User: A site on bacterial glucose-6-phosphate isomerase mixes exposed backbone, nonpolar patches and charges of both signs. How can one minibinder satisfy them all?

Target: MNLTQPFVTEIDFASGQLSPARHVYQRRLSDMPGYYADADAVERTFANEGDRLIYEVQSVVLPADEGQLPHCTTRILPGRIGAEYHMTKGHFHARREQGEVYFGLSGQGMLLLQTADGKTSVQPIKAGTAAYVPPYWAHRTVNIGAEDFVFFCVWTAEAGHDYATIERDGFRKLIVLRDGQPTIIDNPKFI

Starting binder: RRGILNSPAAKERARRKERLEELAKELAYAEYERRNPGSDILDRIELVAIVDRYAAEFAKLPY

This is the structural model for those sequences.
């Protein structure tokens, strides 16, 4: 086991850029098959614009050893697929007993939370909001604003990610534009 | 490109991409340890560079 030296990371709150060392990955429309309720809107968006960038993640790279605290920024671009706002895929932690902290840096967003038995919670996030994701809650983050939504996350290295459960089951709630306002609606999949 | 984004093949490509992203980190840790045997001190800049190289190579793979 290698000793990790203490370090700092500078964060640009508007872009989410981490410096000096970070790994960057992106999620585009093609990376999110089946995630948006309006499949025709997905196809129209691709036909008109190509493979639209939905969000980007910049993370530190740390050993996966117990006690390490990986952290990242995520920048979700403004926009919608049909009526549904841009969002992260959403996931449970692979080790369900692990929590996570979210901290808003800029823009306007919502954190959508759900347990395996269907309890839900939606929490608005803006600059200065610290949101706690407890053990056993799947979580998805949504940009409801007109600008980039940027937030910071820290979690335990042993938590891992389980995308498959949400890919299969989805969230019981969707966040859509309705009557000019971000609106939480029931997911038609559960009707 | 009718229906290509939500097809079973599209779903499998997205899952494969996520698996490769995790594999890139696993291979990077293994390669880092081979380059730095017996080291108790982690060089984060070197480790990130190795992760980025595997990620870039995997991004070039078909589908």
């Amino acid at each position: 086991m290698n000793l990790t030296q203490p370090f700092v990371t500078e964060i640009d709150f508007a872009s989410g850029q981490l410096s000096p060392a970070r790994h960057v990955y992106q999620r585009r429309l093609s990376d999110m098959p089946g995630y948006y309720a309006d499949a025709d809107a997905v196809e129209r968006t691709f036909a008109n614009e190509g493979d639209r960038l939905i969000y980007e993640v910049q993370s530190v790279v740390l050993p996966a050893d117990e006690g390490q605290l990986p952290h990242c920024t995520t920048r979700i671009l403004p926009g919608r697929i049909g009526a549904e706002y841009h969002m992260t895929k959403g996931h449970f932690h692979a080790r369900r007993e692990q929590g996570e902290v979210y901290f808003g840096l800029s823009g306007q967003g919502m954190l959508l939370l759900q347990t395996a038995d269907g309890k839900t919670s939606v929490q608005p996030i803006k600059a200065g909001t610290a949101a706690y994701v407890p053990p056993y809650w799947a979580h998805r983050t949504v940009n409801i604003g007109a600008e980039d939504f940027v937030f910071f996350c820290v979690w335990t290295a042993e938590a891992g990610h389980d995308y498959a459960t949400i890919e299969r089951d989805g969230f019981r709630k969707l966040i859509v534009l309705r009557d000019g306002q971000p609106t939480i609606i029931d997911n038609p999949k559960f009707i | 490109r009718r229906g290509i984004l939500n097809s079973p093949a599209a779903k499998e490509r997205a899952r494969r991409k996520e698996r490769l992203e995790e594999l890139a980190k696993e291979l990077a840790y293994a390669e880092y340890e081979r380059r730095n045997p017996g080291s108790d001190i982690l060089d984060r800049i070197e480790l990130v560079a190795i992760v980025d190289r595997y990620a870039a190579e995997f991004a070039k793979l078909p589908y």

Expert: It has to cover nonpolar surface while giving partners to the polar groups it takes out of water. Each round mutates the working design, the best binder so far, and is judged against it. All structures and binding changes here are computed predictions, not laboratory measurements.

User: What happens with leucine 5 to valine, alanine 10 to proline and valine 51 to isoleucine?

Expert: They are predicted to diminish binding sharply and are discarded. Leu5 lies against target Leu29, Ser30, Val42, Glu43 and Phe46. Valine may fall short of that patch, proline may disrupt the first helix, and isoleucine adds bulk beside target His23. The variant cannot be placed reliably, so these remain guesses.

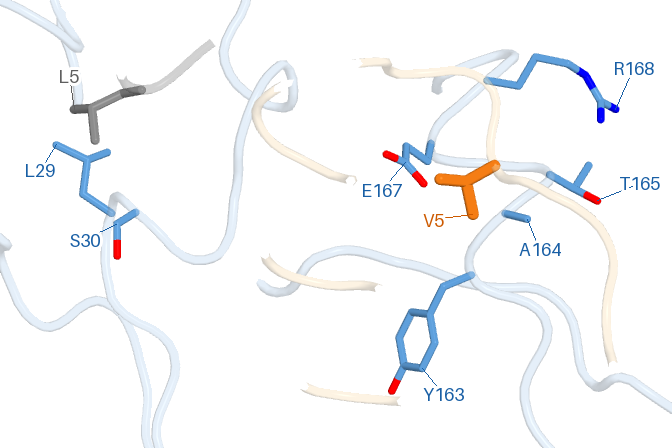
Leucine 5 to valine, overlaid on the earlier pose near target Leu29 and Ser30, with the old side chain gray, the new orange and target residues blue. Throughout, dashed lines are the polar contacts of just the one model drawn; only those that persist from model to model count as bonds in the text.

User: And arginine 44 to valine with valine 48 to asparagine?

Expert: This pair is computed to be favorable and enters the working design. In the second helix, Val44 keeps arginine's contact with target Phe7 and adds Leu62. Asn48 still touches target Arg22 and Val61, and now hydrogen bonds to the Val61 backbone. Either gain could be responsible.

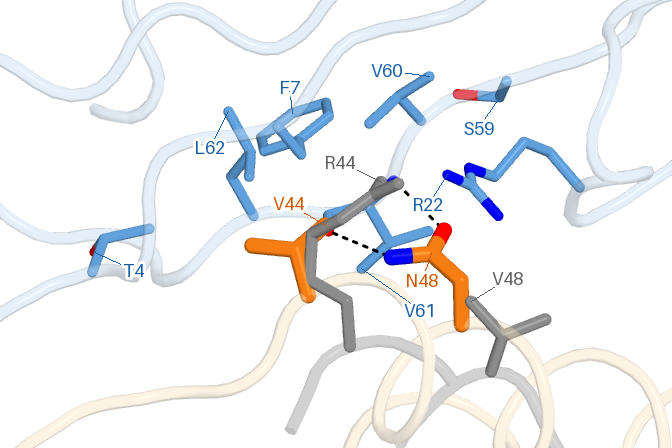
Arginine 44 to valine and valine 48 to asparagine, with target Phe7, Arg22, Val61 and Leu62.

User: Alanine 14 to glycine and glutamate 21 to glutamine?

Expert: Predicted binding diminishes greatly, so neither stays. Gly14 loses alanine's contacts with target Asp31 and Pro33 and may loosen the first helix. Neutral Gln21 gives up the salt bridge to target Arg27.

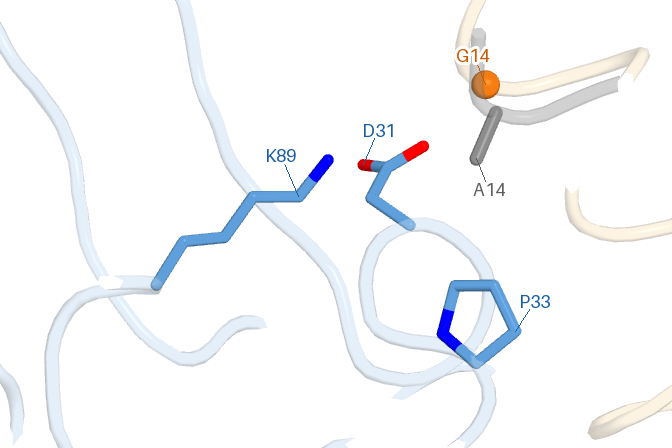
Alanine 14 to glycine, near target Asp31 and Pro33.

User: What about leucine 5 to glutamate, alanine 14 to glycine and lysine 17 to asparagine?

Expert: The set is computed to be strongly unfavorable and is dropped. Glu5 keeps target Val42 but loses Ser30 and Phe46, perhaps because a charge suits that patch poorly. Gly14 again loses contact, and Asn17 lacks lysine's salt bridge to target Asp31.

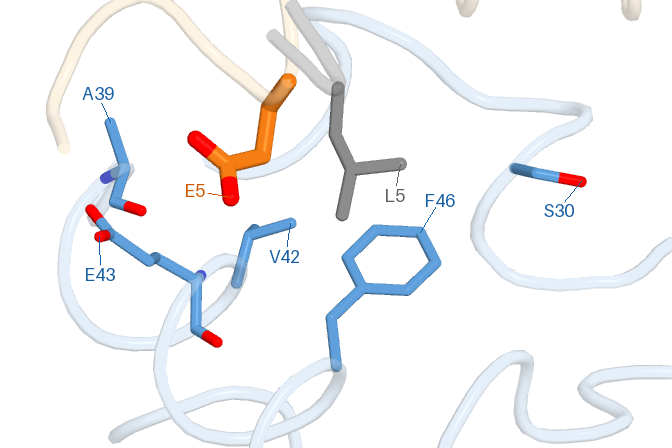
Leucine 5 to glutamate, with target Ser30, Val42 and Phe46.

User: Asparagine 6 to aspartate, glutamate 18 to arginine and serine 39 to leucine?

Expert: These are predicted to diminish binding severely, and the working design stands. No dependable placement emerges. Asn6 had hydrogen bonded to the backbone of target Gly34, and Glu18 had paired with target Lys89, so a lost donor and a reversed charge are plausible causes. Ser39 had only grazed target Asn2.

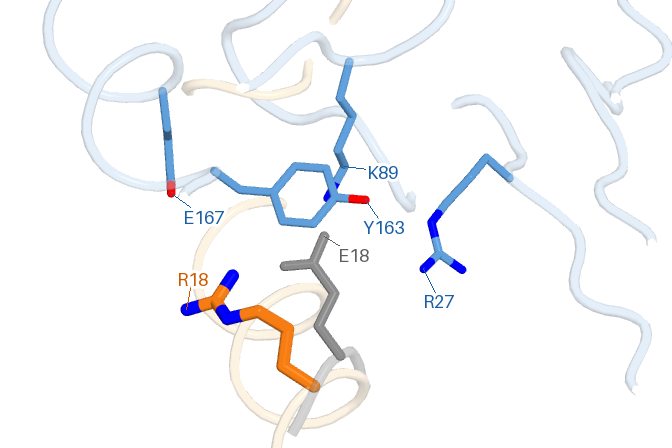
Glutamate 18 to arginine, overlaid on the earlier pose near target Arg27 and Lys89.

User: How do asparagine 48 to aspartate and alanine 55 to glycine fare?

Expert: They are computed to be highly unfavorable and are set aside. The bound arrangement is uncertain, but aspartate lacks the amide donor that probably links Asn48 to the target's Val61 backbone. Ala55 hardly meets target His23, though glycine there could weaken the second helix.

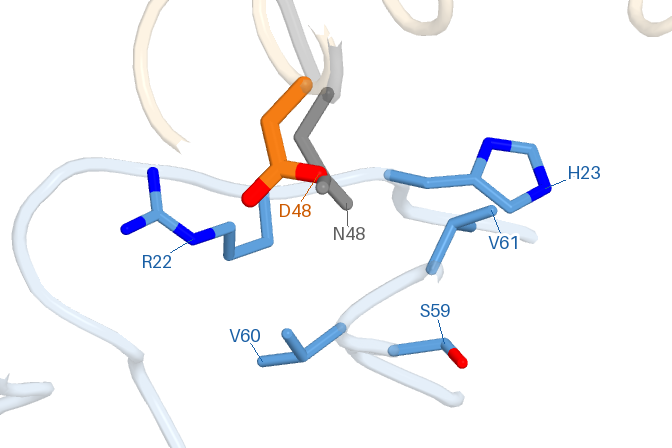
Asparagine 48 to aspartate, overlaid on the earlier pose beside target Arg22 and Val61.

User: Isoleucine 4 to proline and leucine 27 to alanine?

Expert: Together they are predicted to boost binding, and both carry forward. Neither old residue steadily touches the target. Nor does Ala27, while Pro4 just brushes target Glu43, against which binder Leu5 now settles again. Proline may stiffen the loop, but the contacts explain little.

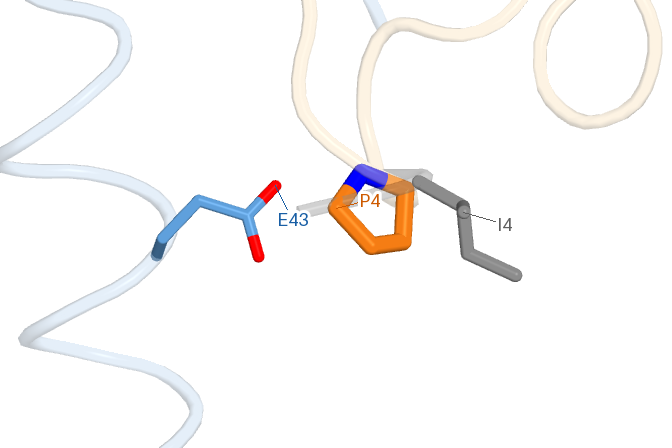
Isoleucine 4 to proline, beside target Glu43.

User: What of isoleucine 41 to phenylalanine with valine 51 to asparagine?

Expert: That round is computed to be unfavorable and is not kept. Phe41 retains target Leu3 and Gln5 but loses Thr4. Asn51 trades valine's packing against target His23 and Val61 for a hydrogen bond to His23, which may not repay the lost nonpolar contact.

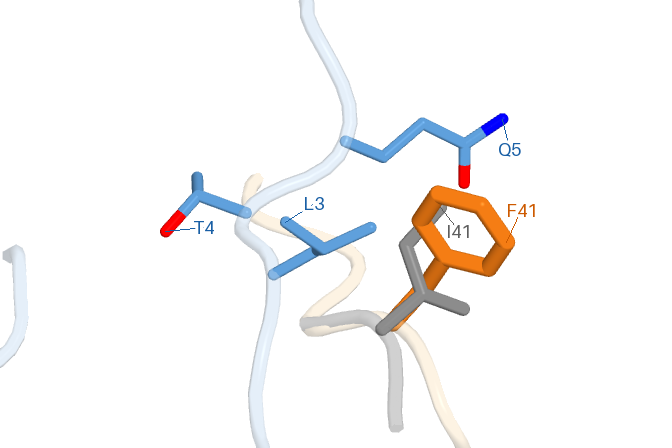
Isoleucine 41 to phenylalanine, with target Leu3, Thr4 and Gln5.

User: Glycine 3 to lysine, asparagine 48 to threonine and valine 51 to leucine?

Expert: The trio is predicted to diminish binding and is left behind. Lys3 finds no steady partner, Thr48 preserves the bond to target Val61, and Leu51 keeps valine's neighbors. Binder Lys25 and Tyr29 lose their packing against target Val61 and Pro63, but other contacts appear, so the cause is unclear.

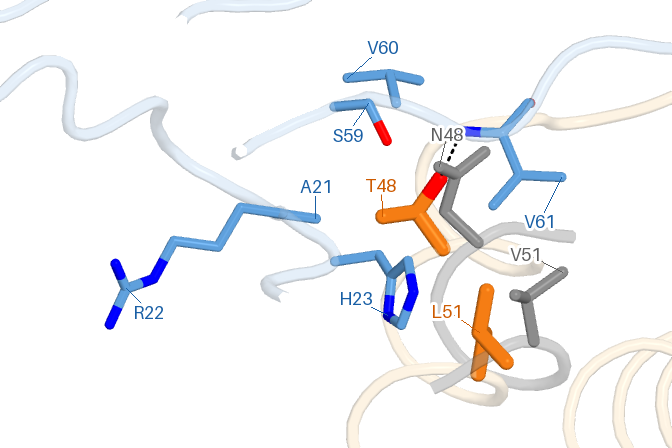
Asparagine 48 to threonine and valine 51 to leucine, near target Arg22, His23 and Val61.

User: And lysine 17 to threonine with aspartate 40 to arginine?

Expert: Predicted binding is essentially unchanged, so the working design stays. Thr17 sheds both an attraction to target Asp31 and a likely repulsion from target Arg27, which may cancel. Position 40 bonds to target Leu3 through its backbone, and arginine preserves that.

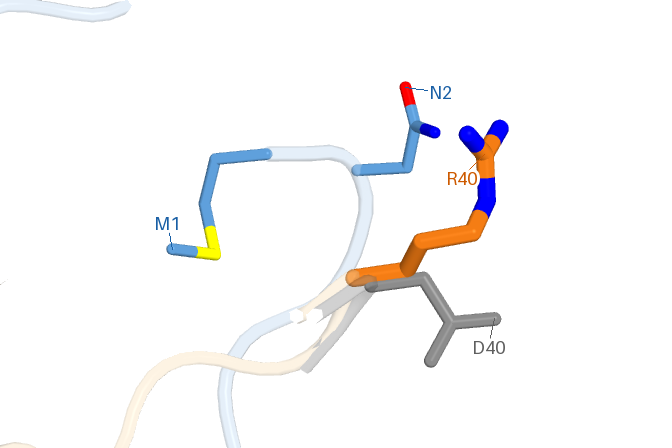
Aspartate 40 to arginine, near target Met1 and Asn2.

User: Arginine 15 to lysine and glutamate 21 to glutamine?

Expert: The computed effect is unfavorable, and neither is retained. Their respective salt bridges to target Glu167 and Arg27 disappear, although binder Glu18 picks up Arg27. Lysine keeps the charge but may lack arginine's reach, while glutamine keeps glutamate's length without its charge.

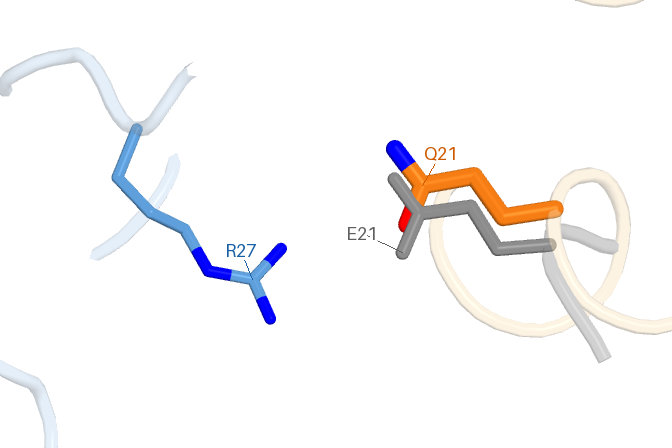
Glutamate 21 to glutamine, beside target Arg27.

User: What follows from leucine 5 to glutamate and glutamate 18 to arginine?

Expert: They are predicted to diminish binding steeply and are rejected. Glu5 only skims leucine's patch and loses the backbone hydrogen bond to target Glu43. Arg18 touches target Tyr163 but puts a positive charge beside Lys89, where there was a salt bridge.

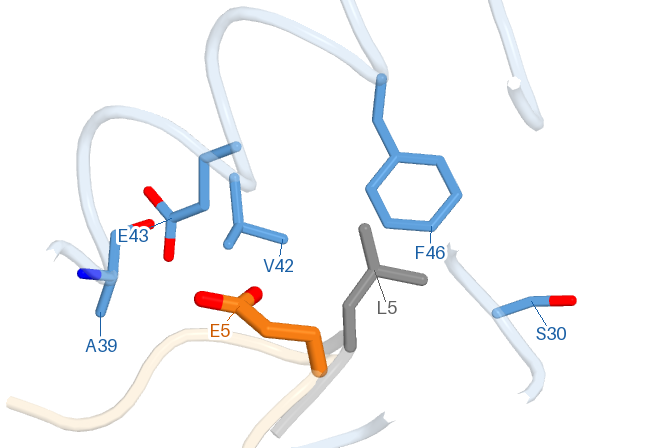
Leucine 5 to glutamate, near target Val42, Glu43 and Phe46.

User: Glutamate 33 to arginine, aspartate 40 to asparagine and isoleucine 45 to glutamate?

Expert: This combination is predicted to boost binding and joins the working design. Where isoleucine merely grazed target Pro20, Glu45 rests against it and forms a salt bridge with target Arg22. Asn40 adds a backbone bond to target Asn2 alongside Leu3, and Arg33 lightly meets target Met1. These gains apparently outweigh losses such as binder Tyr29's bond to target Leu62, though no single mutation can be credited.

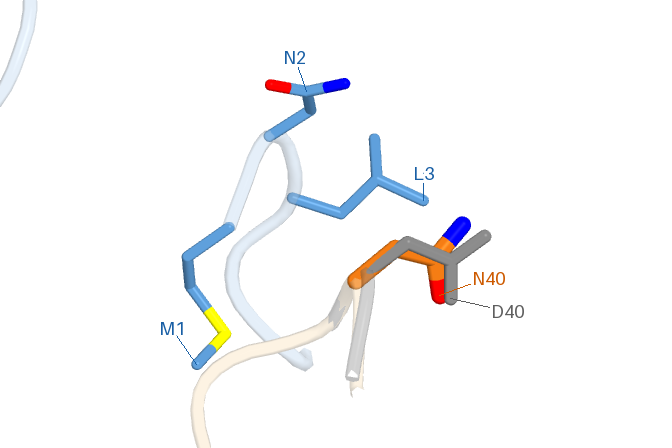
Aspartate 40 to asparagine, with target Met1, Asn2 and Leu3.

User: How about leucine 5 to phenylalanine and asparagine 40 to leucine?

Expert: The pair is computed to be unfavorable and is dropped. Phe5 touches target Glu43 and Phe46 but loses Ser30, Val42 and the hydrogen bond, suggesting the ring fits less well. Leu40 keeps the backbone bond to target Leu3 but not Asn2.

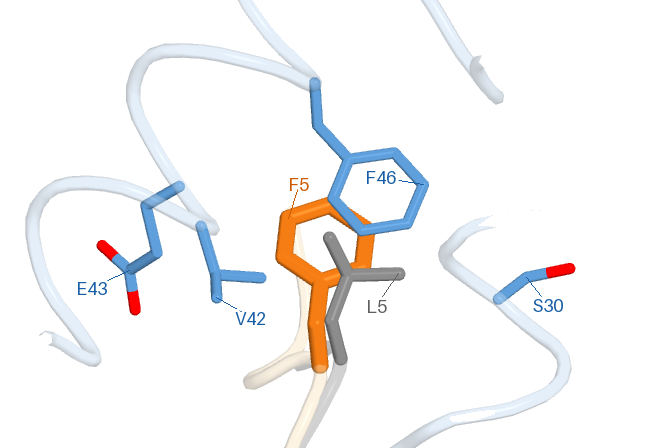
Leucine 5 to phenylalanine, with target Ser30, Val42, Glu43 and Phe46.

User: Glutamate 21 to aspartate and serine 39 to alanine?

Expert: These are predicted to diminish binding and are not adopted. Asp21 hydrogen bonds to target His23 instead of pairing with Arg27, probably because it is shorter. Ala39 sits more firmly against target Met1 and binder Glu18 takes up target Arg27, seemingly without making up the difference.

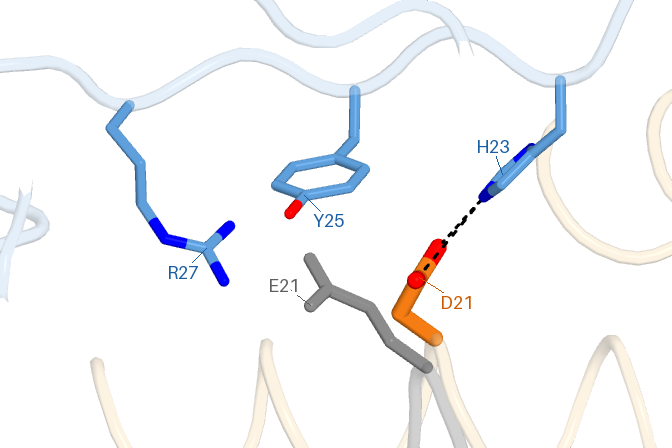
Glutamate 21 to aspartate, near target His23, Tyr25 and Arg27.

User: Which design is best overall, and what does this target want?

Expert: The best carries Pro4, Ala27, Arg33, Asn40, Val44, Glu45 and Asn48. Its interface is confidently modelled, and it is predicted to bind far better than the start.

Final binder: RRGPLNSPAAKERARRKERLEELAKEAAYAEYRRRNPGSNILDVEELNAIVDRYAAEFAKLPY

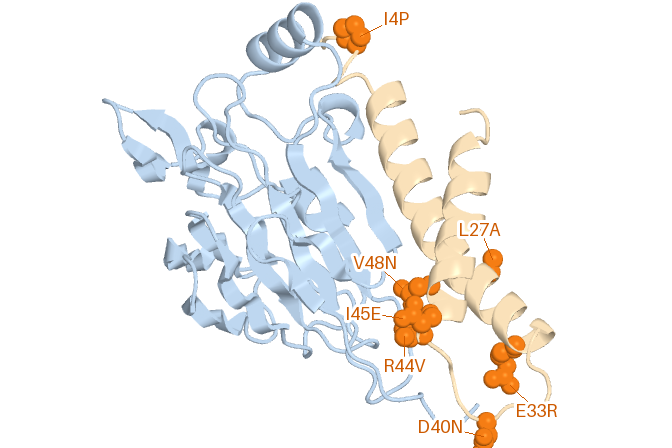
The final complex, with the target pale blue, the binder pale orange and side chains that differ from the start as orange spheres.

Because mutations always come in groups, the preferences at each position are inferences. The predictions favor leucine at binder position 5, against target Val42 and Phe46, and alanine at 14, against target Pro33. Along the first helix they favor long, complementary charges: Arg15, Glu18 and Glu21 facing target Glu167, Lys89 and Arg27.

They also favor backbone pairing between binder residues 40 and 42 and the target's N-terminal stretch, with Ile41 packed alongside. On the second helix, they favor compact nonpolar Val44 and Val51 against target Phe7 and Val61, acidic Glu45 opposite target Arg22, and the Asn48 amide at the target's Val61 backbone.

They disfavor shrinking, enlarging or charging Leu5, reversing the charge of Glu18, shortening or neutralizing Glu21, making position 48 acidic, and putting glycine or proline into the helices.